Our starting design is an antibody Fv, set against a PASTA domain-containing protein from the Bacillus cereus group.

The target, possibly a single domain of that protein: QVPKATEQTLKSDRVFLVGDKPTMPNIQGWALRDVMNLAKTLQLNLKPSGTGYVTEQSVAEGTLLQPGTELGVTLVPPLEPQQEAEKP

The starting design: VH: EVQLVESGGGLVQPGGSLRLSCAASGFTINDYRIHWVRQAPGQGLEWVAYINPSISFKSYADSVKGRFTISADTSKNTAYLQMNSLRAEDTAVYYCARDLGPVGVPYSYVAFEYWGQGTLVTVSS VL: DIQMTQSPSSLSASVGDRVTITCRASQSIDNYLAWYQQKPGKAPKLLIYSASKLQSGVPSRFSGSRSGTDFTLTISSLQPEDFATYYCQQDNLAFGTFTFGQGTKVEIK

Folding the sequences together gives this model.
Amino acid sequence: QVPKATEQTLKSDRVFLVGDKPTMPNIQGWALRDVMNLAKTLQLNLKPSGTGYVTEQSVAEGTLLQPGTELGVTLVPPLEPQQEAEKP
Amino acid sequence: EVQLVESGGGLVQPGGSLRLSCAASGFTINDYRIHWVRQAPGQGLEWVAYINPSISFKSYADSVKGRFTISADTSKNTAYLQMNSLRAEDTAVYYCARDLGPVGVPYSYVAFEYWGQGTLVTVSS
Amino acid sequence: DIQMTQSPSSLSASVGDRVTITCRASQSIDNYLAWYQQKPGKAPKLLIYSASKLQSGVPSRFSGSRSGTDFTLTISSLQPEDFATYYCQQDNLAFGTFTFGQGTKVEIK
Repeated sequence: QVPKATEQTLKSDRVFLVGDKPTMPNIQGWALRDVMNLAKTLQLNLKPSGTGYVTEQSVAEGTLLQPGTELGVTLVPPLEPQQEAEKP
Repeated sequence: EVQLVESGGGLVQPGGSLRLSCAASGFTINDYRIHWVRQAPGQGLEWVAYINPSISFKSYADSVKGRFTISADTSKNTAYLQMNSLRAEDTAVYYCARDLGPVGVPYSYVAFEYWGQGTLVTVSS
Repeated sequence: DIQMTQSPSSLSASVGDRVTITCRASQSIDNYLAWYQQKPGKAPKLLIYSASKLQSGVPSRFSGSRSGTDFTLTISSLQPEDFATYYCQQDNLAFGTFTFGQGTKVEIK
């Protein structure tokens, strides 16, 4: 019987548990520091690539996590803010 | 020389399945994103899906989510598009394309630098 | 979803003409816009990436520019080999999808 999922919050996002095992959150848009904190807390082997904010993650949202799970992420520089036409 | 060669197209009935292959040479697909783009007869281009093989990340257009699955076999240097529950509107020439890449560098340009010749998929009763 | 509205859908021009094609994004895509040329029966060919960067091997008569969410492809002096269909594409990886405009067919007058 699968226990009811419980919520644990990391930087205002949810990590749900199934039994004593967390599930992978959607980490789109997370900064590297926050991904590192997640990986430390959940004992994941983080493999980051690039700089900026997460756009790709190797472990799909909702996947049961175990210590030692490899988590690859792709980071890209932040989006440029939308520019209004500048007056001379 | 970078080349992409699509294969696996053909005639299939609605509701059927087909698997397309994109055989790559001149580069290692694990270092790049591979995309599928389709073009219905007389119509424009429609992006379908991509895979980043190095981390197995996949993304799909809404029009194909739940029906199509992109994958890669790095030992064969080949990407695949598994198409299920095919519909008449899936009729198109399917191209695979490689982005500017490579993955793992700090830039976000993913324009499609190299394209295959295309393979035709016809879905009709 | 990011929508790319390309105009005109077709145009007629003569060799030597200056041709301008526009593409509007439904929201900011930064400078992540590409332009492609496609001839009948052939795969598309990349012309411009990052809104204004010329791809290797593409003639300098092609140029791209951006003003906010409006993007322009310009052919300064149309050549016989430039009669083709042109597509813009939003290619900002942060969106995870890659939307094409509907195309502009450039025909001989």

Every structure here is modelled, and every effect on binding is predicted from those models rather than measured. Numbering runs sequentially along each chain. Antibody residues are marked heavy or light; the rest are the target's.

The heavy chain gathers around target E56. Heavy R33 forms a salt bridge to it, heavy Y50 and N52 add hydrogen bonds, and heavy I55 and F57 lie against it, also reaching target S58 and Q57 respectively. Elsewhere, light R66 pairs with target E80, with light D30 nearby. Each variant is built on, and compared with, the best design so far, which we call the parent.

## Variant 1: heavy G104S, light D30G

Heavy G104, in CDR-H3, grazes target S49, while light D30, in CDR-L1, rests against the like-charged E80. Replacing both is expected to help, giving us a new parent. The pose shifts, the serine finds no steady partner, and the new glycine only brushes L79 and E80. Relief of charge repulsion is plausible, though we cannot separate the two replacements.

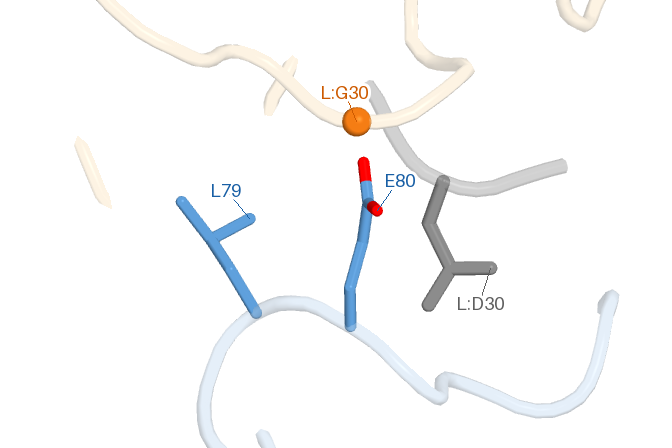
Light D30G beside target L79 and E80, with the old side chain gray, the new orange and target residues blue. In every panel, a dashed line is a polar contact in that particular model; only those that persist from model to model count as bonds in the text.

## Variant 2: heavy F57S, heavy Y109K

Now take two aromatics: heavy F57 in CDR-H2, against target E56 and Q57, and heavy Y109 in CDR-H3, against A85. Their replacement is predicted to be harmful, so the parent stays. No reliable pose emerges, and we can only suspect that the lost ring surface matters.

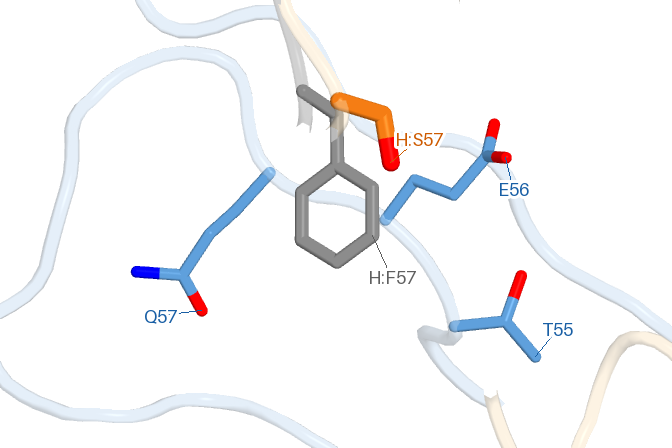
Heavy F57S laid onto the parent's pose, near target T55, E56 and Q57.

## Variant 3: heavy G101N

Heavy G101, in CDR-H3, just reaches target P88. With asparagine here, the design is expected to be a stronger binder, and we carry it forward. The pose moves, but the asparagine has no lasting contact with the target, so its contacts do not explain the gain.

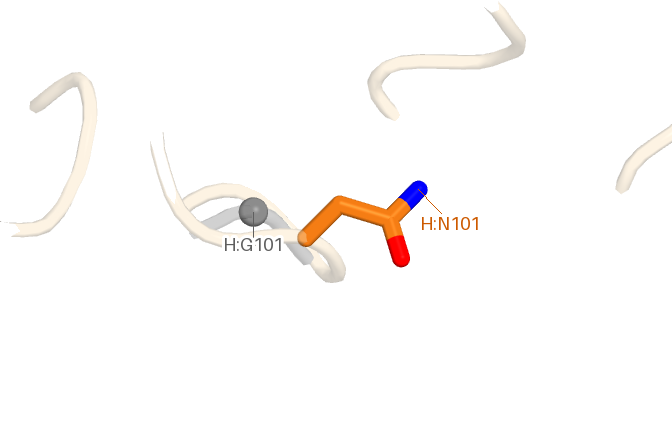
Heavy G101N, with no target residue close enough to draw.

## Variant 4: light S28R, light L93I

Light S28, in CDR-L1, hydrogen-bonds to target E80. Light L93, in CDR-L3, leans on T55 and bonds to it through its own backbone. The pair of replacements is predicted to be harmless but no better, and is left behind. Arginine makes a salt bridge with E80, while isoleucine trades the T55 contacts for V76. A gain and a loss may cancel.

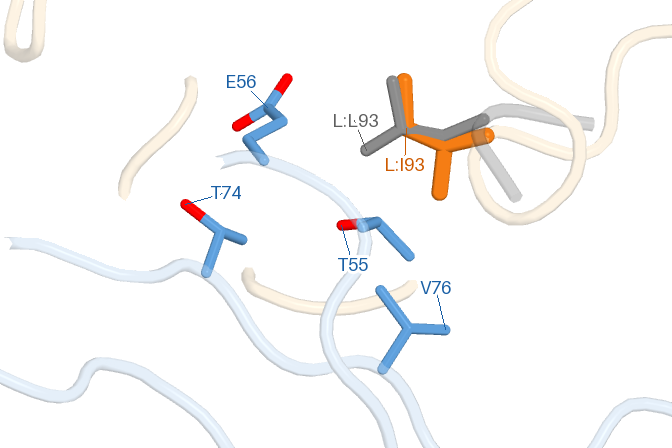
Light L93I among target T55, E56, T74 and V76.

## Variant 5: light G96R

Light G96, in CDR-L3, has no consistent contact with the target. What does a long, charged side chain do here? It is predicted to be helpful, and joins the parent. In a shifted pose, arginine lies along Q28 and T55, hydrogen-bonding to Q28 and the backbone of T55. It probably reaches polar partners that glycine cannot.

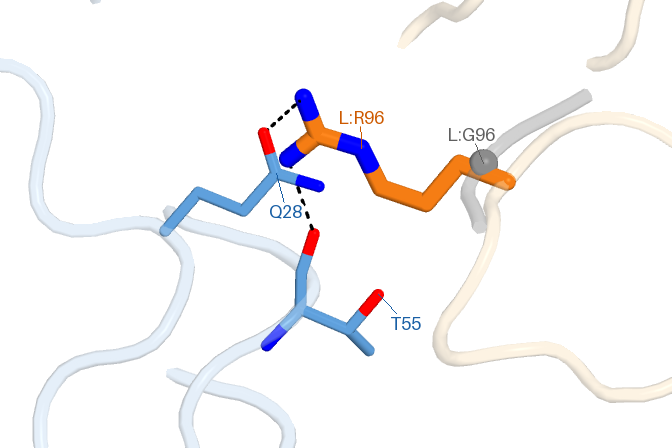
Light G96R with target Q28 and T55.

## Variant 6: heavy Y50F, light L93F

Heavy Y50, in CDR-H2, hydrogen-bonds to target E56; light L93 has its backbone bond to T55 and touches T55 and V76. Phenylalanine at both positions is expected to hurt badly, and we keep the parent. There is no trustworthy pose to inspect. Losing the tyrosine hydroxyl, crowding the leucine's site, or both could be responsible.

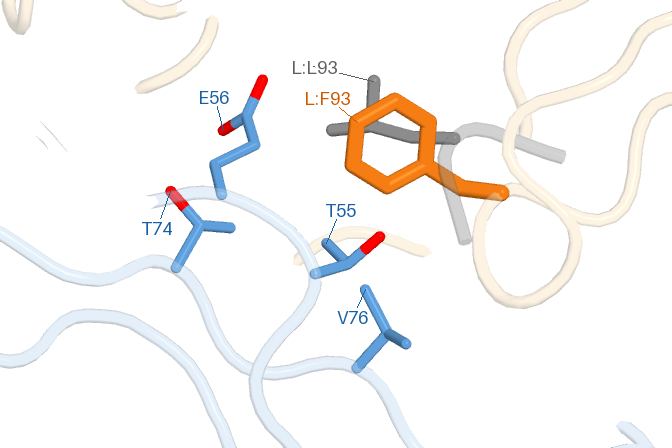
Light L93F near target T55, E56, T74 and V76.

## Variant 7: heavy Y50R, heavy N52R

Heavy Y50 and N52 both touch and hydrogen-bond to target E56. With two arginines facing that acid, the variant is expected to be a much weaker binder, and is dropped. It cannot be placed with confidence. Heavy R33 already pairs with E56, so more long cations may crowd the site and repel one another.

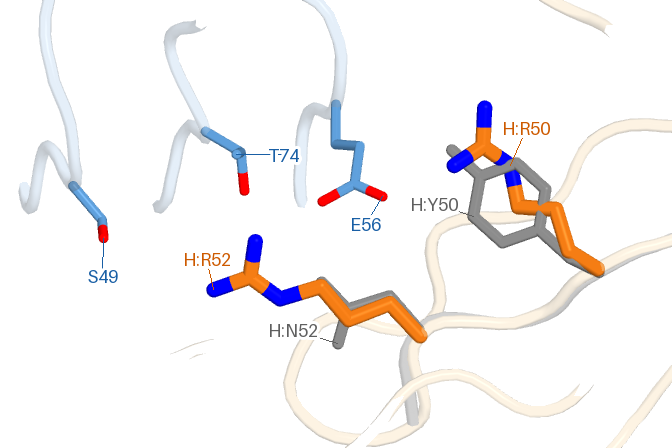
Heavy Y50R and N52R laid onto the parent's pose, near target S49, E56 and T74.

## Variant 8: heavy I55Y, heavy F57H

In CDR-H2, heavy I55 contacts target E56 and S58, and heavy F57 contacts E56 and Q57. These replacements are expected to hurt, so neither is kept. Yet tyrosine spreads across E56, Q57, S58, G72 and V73, bonding to the V73 backbone, while histidine touches E56 and bonds to the Q57 backbone. The contacts alone do not explain the loss; perhaps burying polar groups costs more than those bonds return.

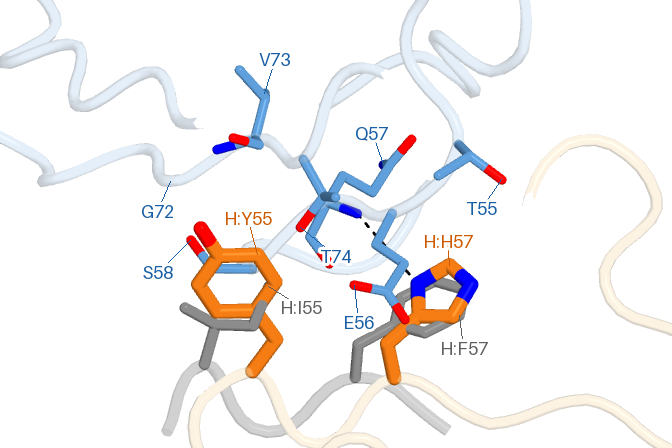
Heavy I55Y and F57H with target T55 to S58 and G72 to T74.

## Variant 9: heavy I55L, light S28R

Heavy I55 still sits against target E56 and S58, while light S28 now only skims L79. The combination is predicted to be helpful and becomes the parent. Leucine settles on S58 and G72, and arginine on Q82. Leucine's different branching may suit these strands, but this variant alone cannot assign the credit.

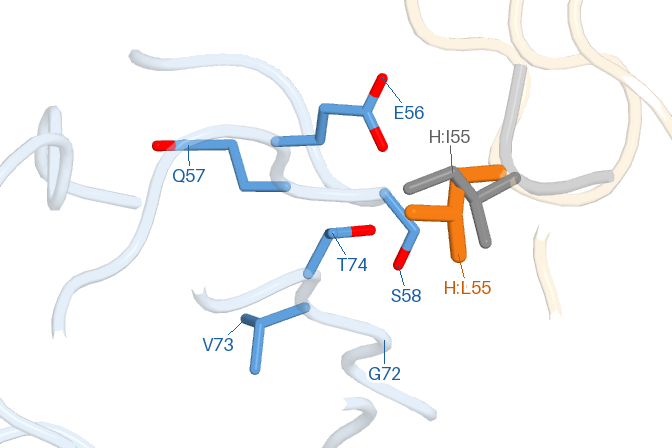
Heavy I55L with target E56 to S58 and G72 to T74.

## Variant 10: light L93S

Light L93 covers target T55, E56 and V76, with its backbone bond to T55. Shrinking it to serine is predicted to be harmful, so leucine stays. Serine scarcely reaches T55 and V76, and its neighbours rearrange. Light A94 gains a backbone bond to Q28, and light R96 gives up Q28 and the T55 backbone for a salt bridge with E56. Leucine's nonpolar bulk may hold this loop in place.

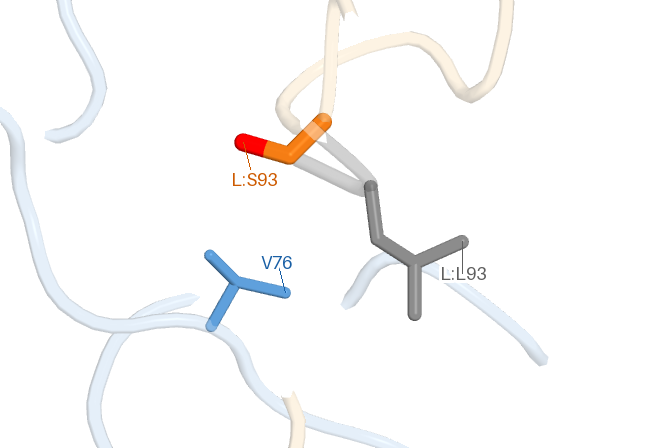
Light L93S near target V76, with the parent laid onto the new pose.

## Variant 11: heavy I29L, heavy Y109D, light K53T

These positions lie in CDR-H1, CDR-H3 and CDR-L2, and none steadily touches the target in the parent. The set is predicted to be neutral and is not adopted. Heavy L55 picks up contact with E56, but the new residues remain unengaged, which probably explains the indifference.

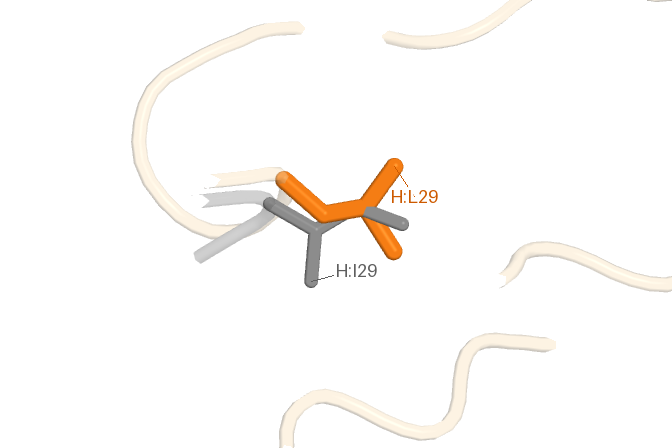
Heavy I29L, with no target residue near enough to show.

## Variant 12: light R28S

Light R28 rests on target Q82. Restoring serine is expected to make little difference, and the parent retains arginine. Serine only grazes L79, so the Q82 contact seems dispensable. That points to heavy I55L as the source of the gain in variant 9.

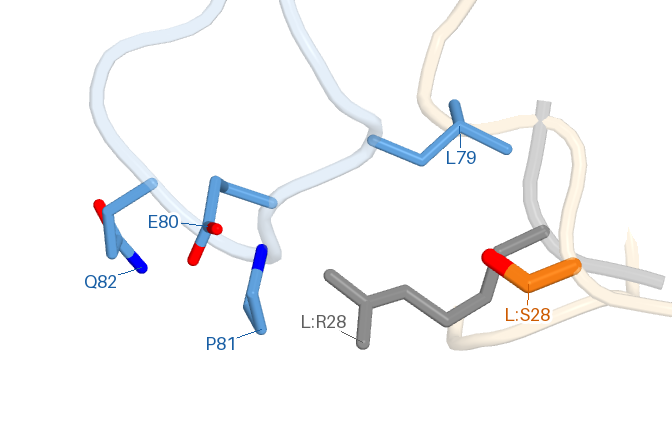
Light R28S beside target L79, E80, P81 and Q82.

## Variant 13: heavy S108G, light D91G, light N92I

Heavy S108, in CDR-H3, lies against target V76. In CDR-L3, light D91 has no steady partner and light N92 brushes L79. Together, the replacements are expected to help, and all three go forward. Isoleucine now presses on L79, heavy G108 just reaches V76 and P77, and light G91 remains unengaged. Heavy L55 adds E56 and V73, and heavy P106 adds T74. Nonpolar contact with L79 and closer seating may both contribute, but no replacement is tested alone.

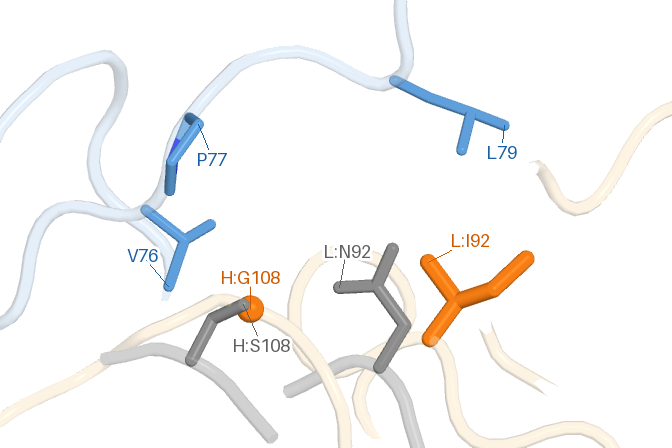
Heavy S108G and light N92I with target V76, P77 and L79.

## Variant 14: light L93K, light R96T

Light L93 contacts target T55 and V76, while light R96 bonds to Q28 and the T55 backbone. This variant is expected to be a weaker binder, and we set it aside. Lysine keeps the backbone bond to T55 and the V76 contact, but no longer lies against T55. Threonine hardly reaches Q28 or T55, and heavy P106 loses T74. A looser hold around T55 is the likely cost.

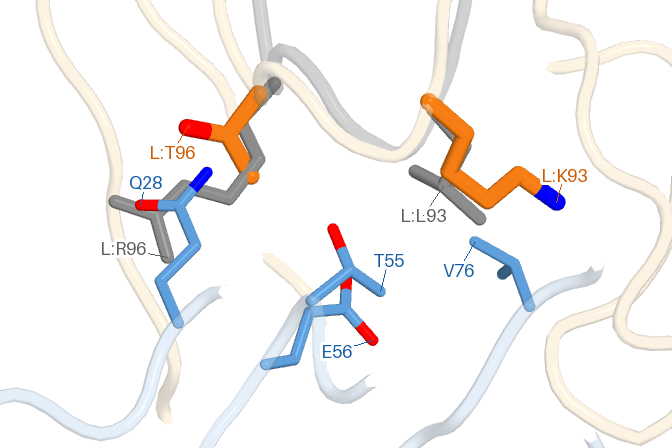
Light L93K and R96T with target Q28, T55, E56 and V76.

## Variant 15: heavy Y107M

Heavy Y107, in CDR-H3, makes only glancing contact with target P77. Methionine is predicted to be harmless, without improving on the parent, so tyrosine remains. The new side chain is equally peripheral, and a backbone bond gained between heavy V103 and target S49 brings no evident benefit.

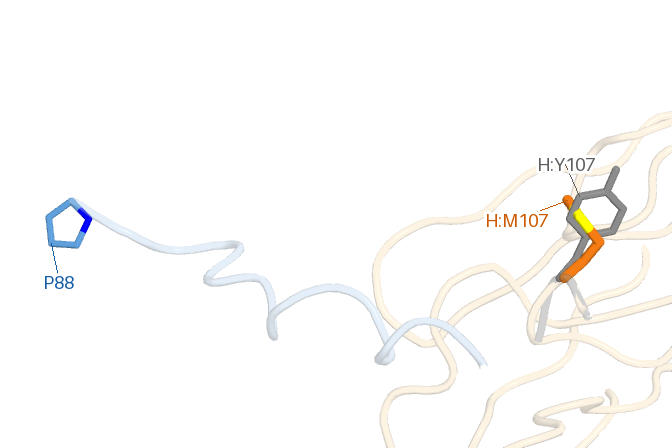
Heavy Y107M with target P88.

## Variant 16: heavy Y50H

Heavy Y50 both lies against target E56 and hydrogen-bonds to it. Histidine here is expected to hurt, and the parent stands. The hydrogen bond survives, but the packing goes, as does the backbone bond from light A94 to T55. A hydrogen bond alone seems insufficient; tyrosine's larger ring probably matters too.

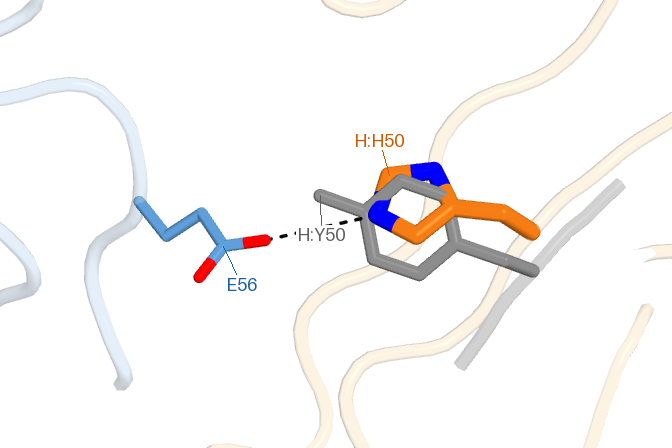
Heavy Y50H beside target E56.

## The resulting design

The best design overall is variant 13. It carries heavy I55L, G101N, G104S and S108G, and light S28R, D30G, D91G, N92I and G96R. It is expected to be a much stronger binder than the start, and its interface is modelled with confidence.

Its sequence: VH: EVQLVESGGGLVQPGGSLRLSCAASGFTINDYRIHWVRQAPGQGLEWVAYINPSLSFKSYADSVKGRFTISADTSKNTAYLQMNSLRAEDTAVYYCARDLNPVSVPYGYVAFEYWGQGTLVTVSS VL: DIQMTQSPSSLSASVGDRVTITCRASQRIGNYLAWYQQKPGKAPKLLIYSASKLQSGVPSRFSGSRSGTDFTLTISSLQPEDFATYYCQQGILAFRTFTFGQGTKVEIK

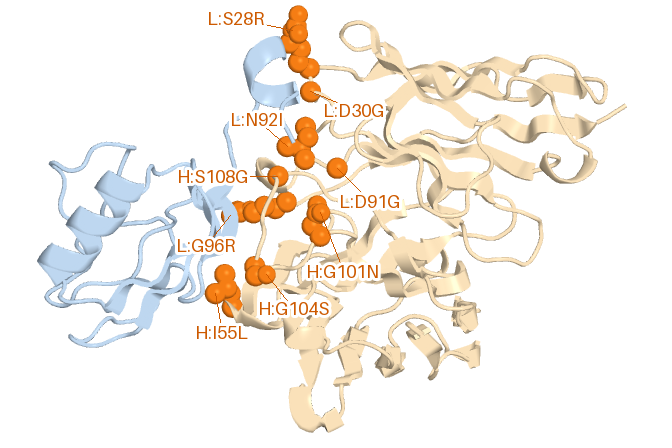
The whole final complex, with the target pale blue, the binder pale orange and side chains that differ from the start as orange spheres.

So what does this target want? The predictions favor surrounding E56 with one positive charge, heavy R33, and neutral hydrogen-bond donors, heavy Y50 and N52. Beside them they favor nonpolar side chains: leucine at heavy 55, across target S58, G72 and V73, and probably phenylalanine at heavy 57. From the light chain they favor leucine at 93 against target T55 and V76, and arginine at 96 reaching Q28 and the T55 backbone. Isoleucine at light 92, joining light Y32 on target L79, is favored as part of a group.

They argue against piling arginines around E56, replacing heavy Y50, making light 93 small and polar, and perhaps placing an acid beside target E80. Extra contacts alone do not guarantee stronger predicted binding.